Ranking minibinder variants against a Bacillota HD domain-containing protein

Target, possibly one domain of the full protein: MIYTELTRKALMVAYKAHKDQLDKAGKPYIFHSYHLAEQMNDEYTCCTALLHDTVEDANVTIEAIRKMFPREVADAVELLTHDKHVPYMSYVKNLKSNPIAKKVKLADLKHNMDVSRFRGVSLTSQEKEAIRHRIATKYQPASDYLSR

Starting 67-residue minibinder: SQEAEDEFEFLVVMMDYYGGTDPEKHRRILEMFARLFPATFGGLSEEEAEEVLRRARRRLRRRRAAR

Here is the predicted structure of the unmutated complex.
Amino acid sequence: MIYTELTRKALMVAYKAHKDQLDKAGKPYIFHSYHLAEQMNDEYTCCTALLHDTVEDANVTIEAIRKMFPREVADAVELLTHDKHVPYMSYVKNLKSNPIAKKVKLADLKHNMDVSRFRGVSLTSQEKEAIRHRIATKYQPASDYLSR
Amino acid sequence: SQEAEDEFEFLVVMMDYYGGTDPEKHRRILEMFARLFPATFGGLSEEEAEEVLRRARRRLRRRRAAR
């Protein structure tokens, strides 16, 4: 992660937005956003990674993001926000042409597919099957498409 | 300030989740926070850093007791 005034601002916005949120493994959600930012090597992709789910999942408006961050970051965050009325692969197709959004989404998909993050978590057979199904039907196809 | 209090609470969350009860992990997390939030955690003397860690550990124990 690149440490600048802007990436620190993004980190605190993301922390506050996700404060009470847990991921599927029961871990604080901010650690997912931070993990993605650790994979980024420039200021704008770091900010975008930290913010990528704040509008979709955490009641932050895109207008608030545009007031706080450069246009390039806000545009990428908007593309990364999935409107549930849009088919998932249409959403993935629309973000592919934006280099910031694409890089962040590939890292997001890789982390979502990393089953080692469930190590030590007691999962039912139904939960294990749901994880495998989501990887096979959603995450892997999106990652394959974006990698072409 | 409210900004500093938010950053302190984030430190406590990181210590809780990554540090457990290991004092050395707590120190390494504070060192990371000195780089992340230099206005709040940077430039601390050894004595000041230990005081921050004592305060953070108290807050951490209260959080765990409330679970």

The site is largely helical, with the target's nonpolar and aromatic L11, M12, Y15, I30 and F31 alongside its charged R8 and K16. The binder meets it with helix 1, the end of helix 2 and the following loop. All structures and binding effects described here come from computation, not experiment.

Mutations always refer to the binder. Each mutant is built on and compared with the running best, initially the starting design.

1. What do E7Y and F10M do in helix 1? Result: The mutant ranks lower. Originally, E7 lies against target M12, and F10 against target L11, Y15 and I30. The mutant cannot be placed reliably, so its contacts offer no explanation.

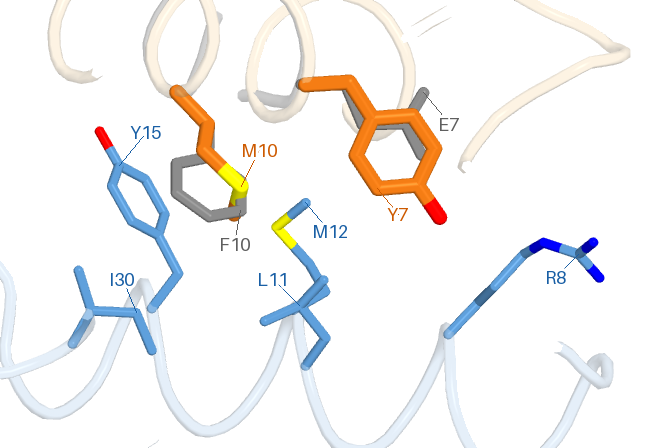
E7Y and F10M near target L11, M12, Y15 and I30, with old side chains gray, new ones orange and target residues blue. These views use one predicted model apiece and draw its polar contacts as dashes; only those that persist from model to model count as bonds in the text.

2. How does E9W with F10Y fare? Result: Predicted affinity decreases. E9 only grazes target Y15, and no dependable binding mode emerges for the mutant. A hydroxyl may suit F10's nonpolar surroundings poorly, but the bulky tryptophan could also be responsible.

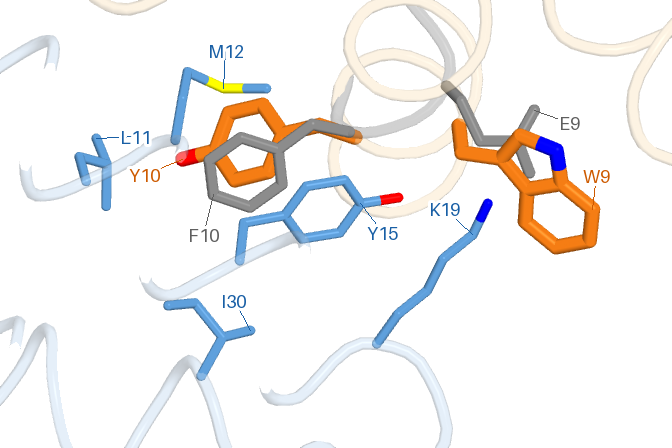
E9W and F10Y overlaid on the earlier pose, near target L11, Y15, K19 and I30.

3. What follows from F10H plus the loop mutation P38W? Result: The pair scores below the start. It puts a more polar ring at position 10 and replaces the rigid proline resting on target R8. The resulting complex is uncertain, and either change could contribute.

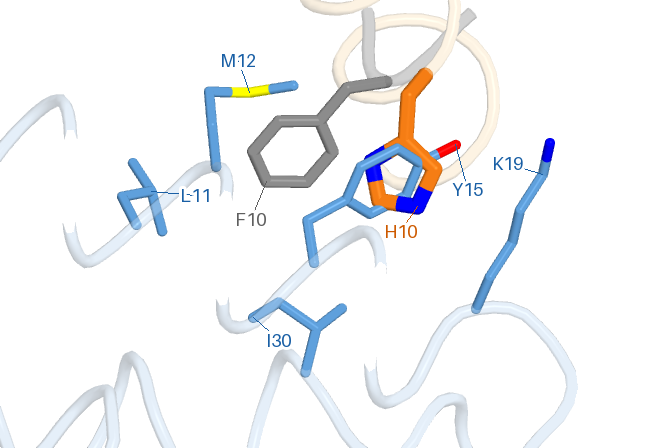
F10H overlaid on the earlier pose, near target L11, Y15 and I30.

4. How do E9D and M14F affect binding through helix 1? Result: Predicted affinity increases greatly, and this becomes the running best. The shorter D9 hydrogen-bonds to target Y15 and forms a salt bridge with target K19. Where M14 met target F31, F14 also reaches target Y34, plausibly forming an aromatic cluster. Binder F10 and V13 gain contact with target F31 too. This comparison cannot divide the credit.

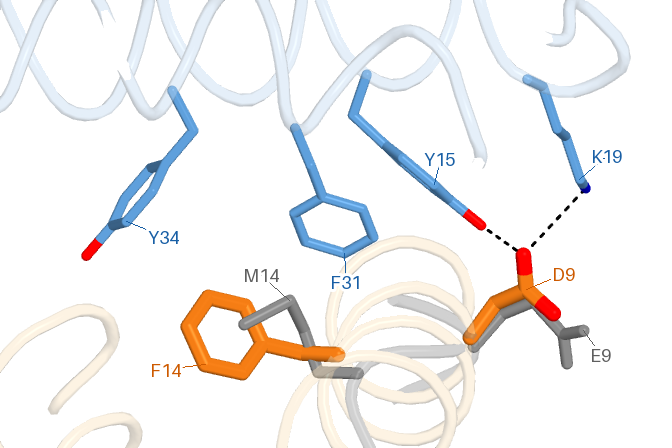
E9D and M14F with target Y15, K19, F31 and Y34.

5. What happens when F10Y accompanies Y18V? Result: The mutant ranks far lower. In the running best, F10 nestles among target L11, M12, Y15, I30 and F31, while Y18 leans on target F31. The mutant has no reliable placement. F10Y again falls under suspicion, though it is not isolated.

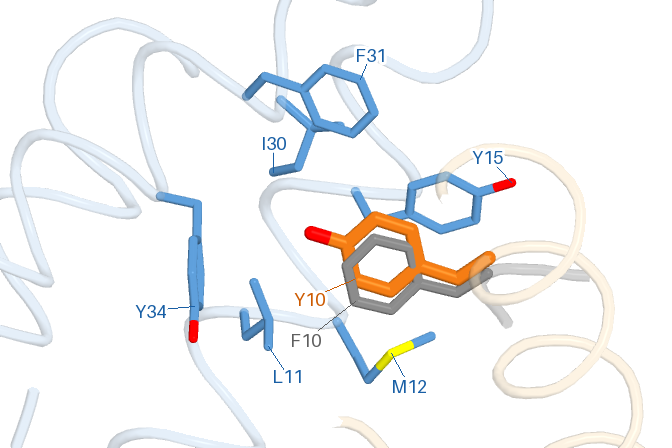
F10Y among target L11, M12, Y15, I30 and F31.

6. Does V13L, in helix 1, alter the ranking? Result: It stays about the same, and V13 is kept. Both side chains touch target Y15, P28 and F31. Binder D9 loses its bonds to target Y15 and K19, suggesting that these are not essential.

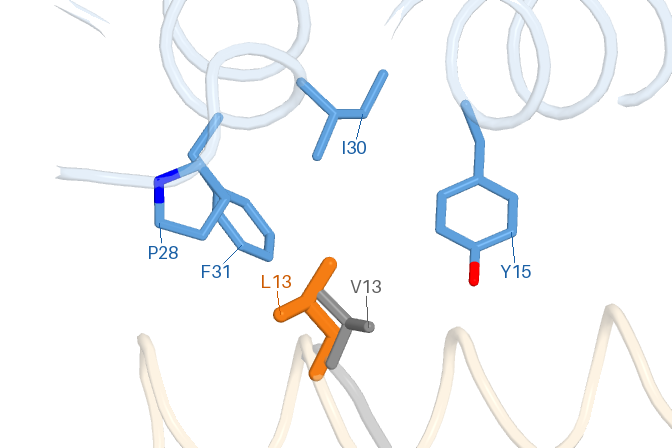
V13L beside target Y15, P28 and F31.

7. What is the effect of D9W with Y17F? Result: The predicted effect is strongly negative. F17 preserves the tyrosine's packing against target K27, P28 and F31, whereas W9 gives up the bonds to target Y15 and K19 and merely brushes Y15. A poorly accommodated tryptophan is a plausible cause, although the missing hydroxyl at position 17 may matter.

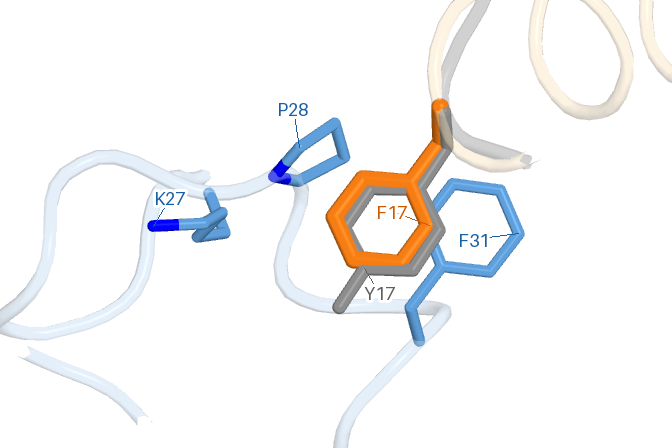
Y17F beside target K27, P28 and F31.

8. How does E7Q fare with M32L, in helix 2? Result: The mutant ranks higher, and both mutations are carried forward. Q7 sheds a negative charge while staying against target M12. L32, like the methionine, skims target Y34, and now target Y3 as well. Binder R35 gains packing on target Y3 and regains a backbone hydrogen bond to target R8, so the benefit may be indirect.

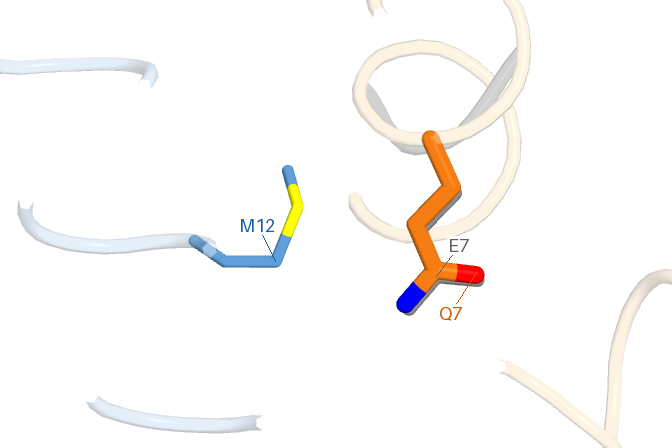
E7Q next to target M12.

9. What does D6V do early in helix 1? Result: Predicted affinity is essentially unchanged, so D6 stays. A salt bridge to target K16 gives way to packing against target M12, Y15 and K16, perhaps an even trade.

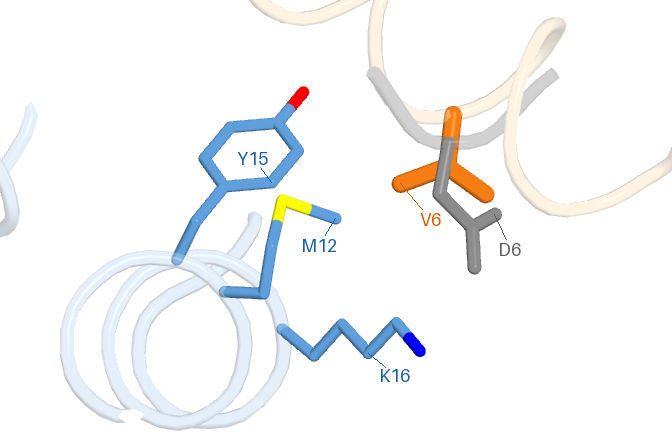
D6V with target M12, Y15 and K16.

10. How does F14I compare? Result: It scores far below the running best. F14 lies against target F31 and Y34, while the mutant cannot be positioned with confidence. Isoleucine is also hydrophobic, so this single mutation suggests that the ring's reach and flat shape matter.

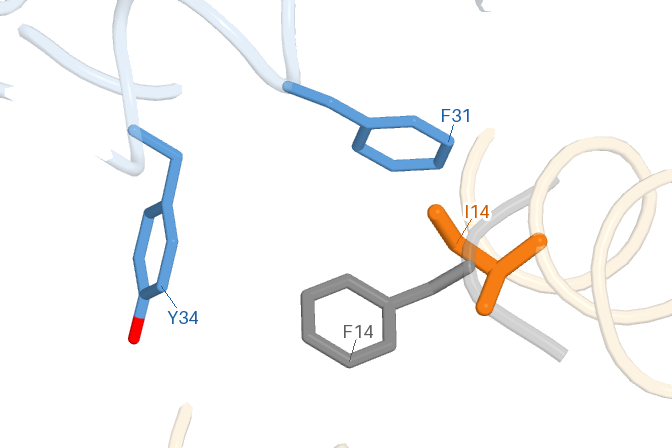
F14I beside target F31 and Y34.

11. What comes of D9Q with F10P? Result: The pair is expected to reduce affinity sharply. In this comparison, position 9 only skirts target Y15 and K19 before and after. P10 touches target M12 and Y15 but loses F10's contacts with target L11, I30 and F31, and binder Q7 leaves target M12. Proline may also distort helix 1, since it lacks a backbone amide hydrogen.

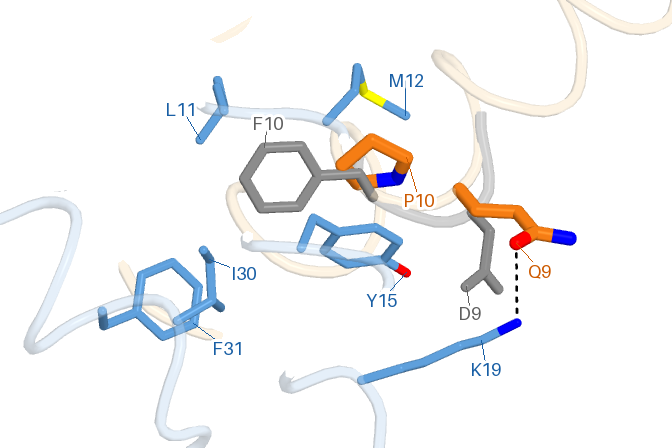
D9Q and F10P near target L11, M12, Y15, K19, I30 and F31.

12. Where does Y18K, late in helix 1, rank? Result: It ranks higher and becomes the running best. Lysine lies against target F31 as tyrosine did, presumably using its hydrocarbon stem. A ring thus appears unnecessary here, but the contacts do not explain the gain.

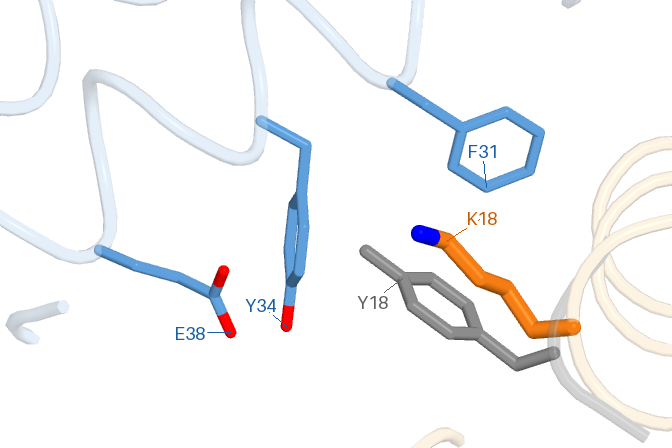
Y18K with target F31, Y34 and E38.

13. What does R35V change in helix 2? Result: The predicted effect is roughly neutral, and R35 remains. Valine adds packing on target Y3. The hydrogen bond to target R8 persists, as suits a bond made through the backbone.

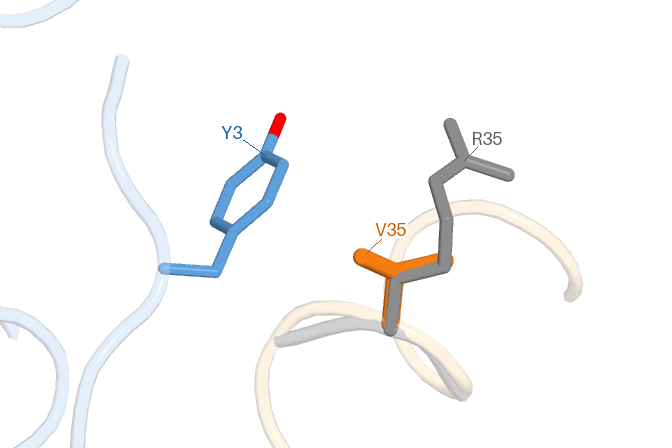
R35V next to target Y3.

14. How does V13W fare? Result: Predicted affinity decreases. Tryptophan keeps valine's contacts with target Y15 and F31 and adds target P28 and I30. However, binder F10 exchanges target I30 for M12, and binder F14 loses target Y34. The large ring seems to gain its contacts at its neighbors' expense.

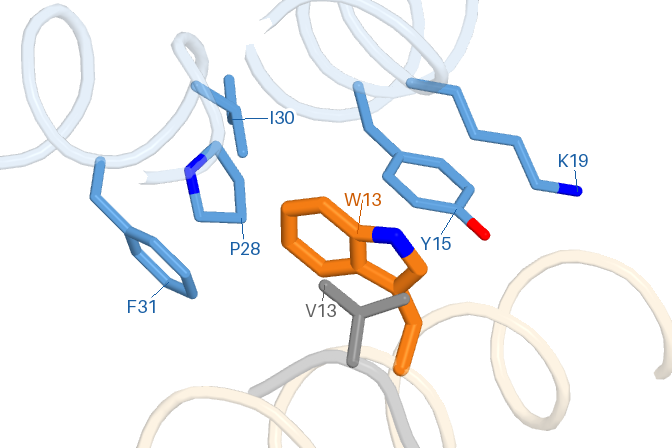
V13W among target Y15, P28, I30 and F31.

15. What happens with F10E and F14I together? Result: The mutant ranks far lower. It removes the rings facing target L11, Y15 and I30 and target F31 and Y34, and yields no trustworthy complex. F14I was already costly alone, so any added penalty for a charge in the nonpolar patch is only an inference.

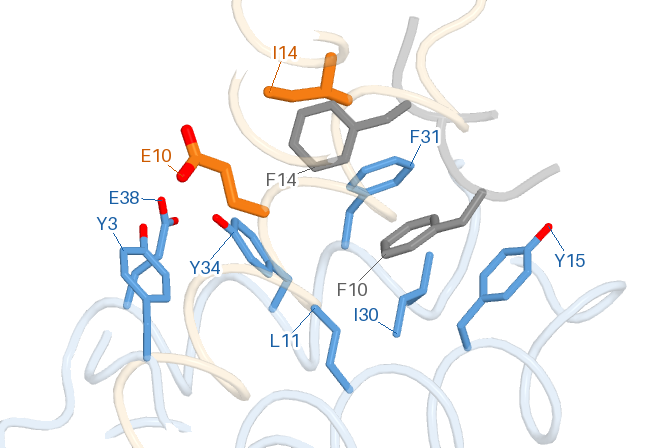
F10E and F14I overlaid on the earlier pose, near target L11, Y15, I30, F31 and Y34.

16. Does R35I shift predicted affinity? Result: It scores about level with the running best and is not adopted. Like valine, isoleucine adds contact with target Y3 and retains the backbone bond to target R8, suggesting that arginine's charge is dispensable.

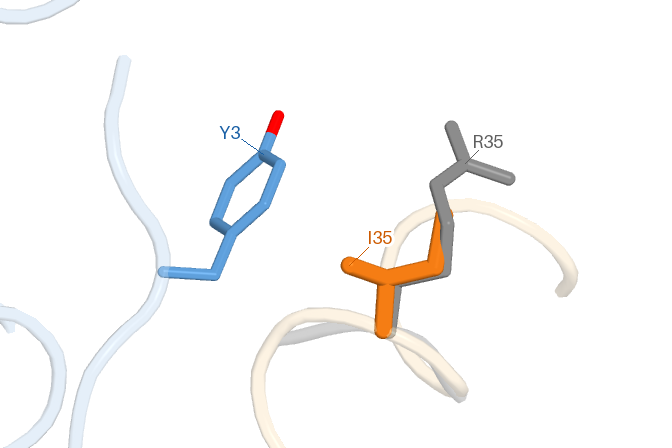
R35I next to target Y3.

17. What do F14V and the loop mutation F37I do? Result: The predicted effect is strongly negative. Smaller branched side chains replace the rings resting on target F31 and Y34 and on target L11 and M12, respectively, and the binding mode becomes uncertain. Given the F14I result, F14V might suffice, leaving F37's importance unresolved.

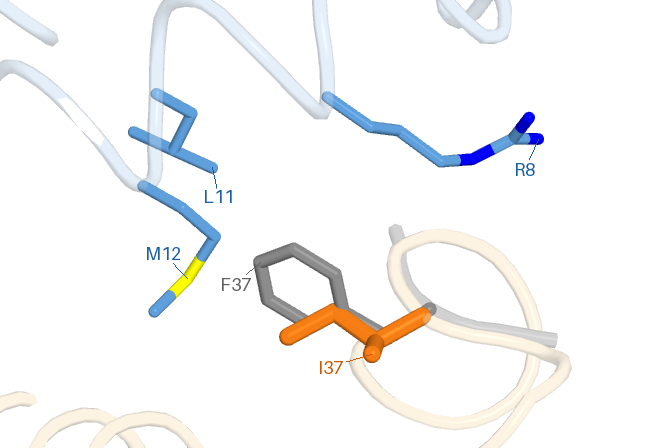
F37I near target R8, L11 and M12.

18. How does V13I with F14M compare? Result: It scores below the running best. I13 adds contact with target P28, but M14 keeps only target F31, losing Y34, and binder D9 loses its bonds to target Y15 and K19. Since V13L shed those bonds without a clear cost, the missing ring is the likelier cause.

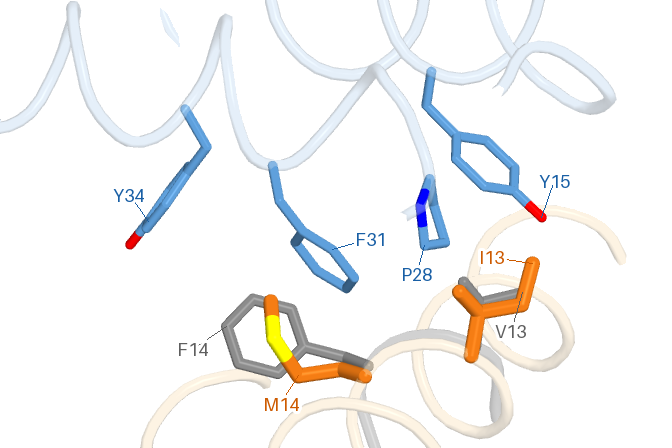
V13I and F14M with target Y15, P28, F31 and Y34.

19. What is the effect of D6P with F10L? Result: The ranking hardly moves, and neither mutation is kept. P6 gives up the salt bridge to target K16 and only grazes target M12 and Y15. L10 holds target L11 and Y15 but loses I30. At least in this pairing, leucine seems an adequate substitute for the ring.

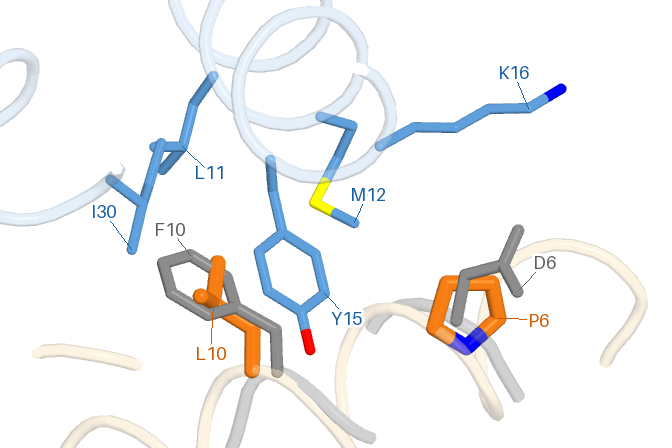
D6P and F10L near target L11, M12, Y15, K16 and I30.

The best design overall carries E7Q, E9D, M14F, Y18K and M32L. It ranks far higher than the start, and its interface is predicted with confidence.

Final sequence: SQEAEDQFDFLVVFMDYKGGTDPEKHRRILELFARLFPATFGGLSEEEAEEVLRRARRRLRRRRAAR

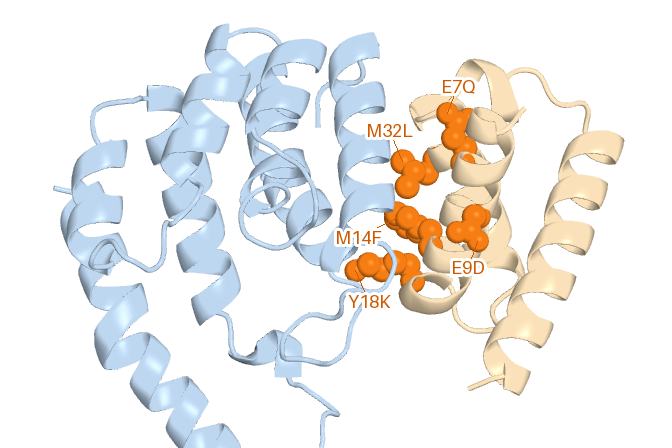
The final complex, with the target pale blue, the binder pale orange and side chains that differ from the start as orange spheres.

The predictions favor a hydrophobic face on binder helix 1, centered on positions 10 and 14. Phenylalanine is the best residue tried at 14, where it spans target F31 and Y34. Position 10 suits phenylalanine, or possibly leucine, against target L11 and Y15. Position 13 suits a modest aliphatic side chain, and lysine outranks tyrosine at 18.

Around this core, binder D6 and D9 pair with target K16 and K19, though both salt bridges appear expendable. Binder Q7 rests on target M12, and binder Y17 on target P28 and F31. Binder L36, F37 and P38 cover the patch formed by target Y3, R8, L11 and M12, supported by backbone hydrogen bonds from positions 35 and 36 to target R8. The side chain at 35 can vary.

The predictions argue against isoleucine at 14 and tryptophan at 13. On the less certain evidence of paired mutations, they also disfavor valine or methionine at 14, tryptophan at 9, and methionine, tyrosine, histidine, glutamate or proline at 10.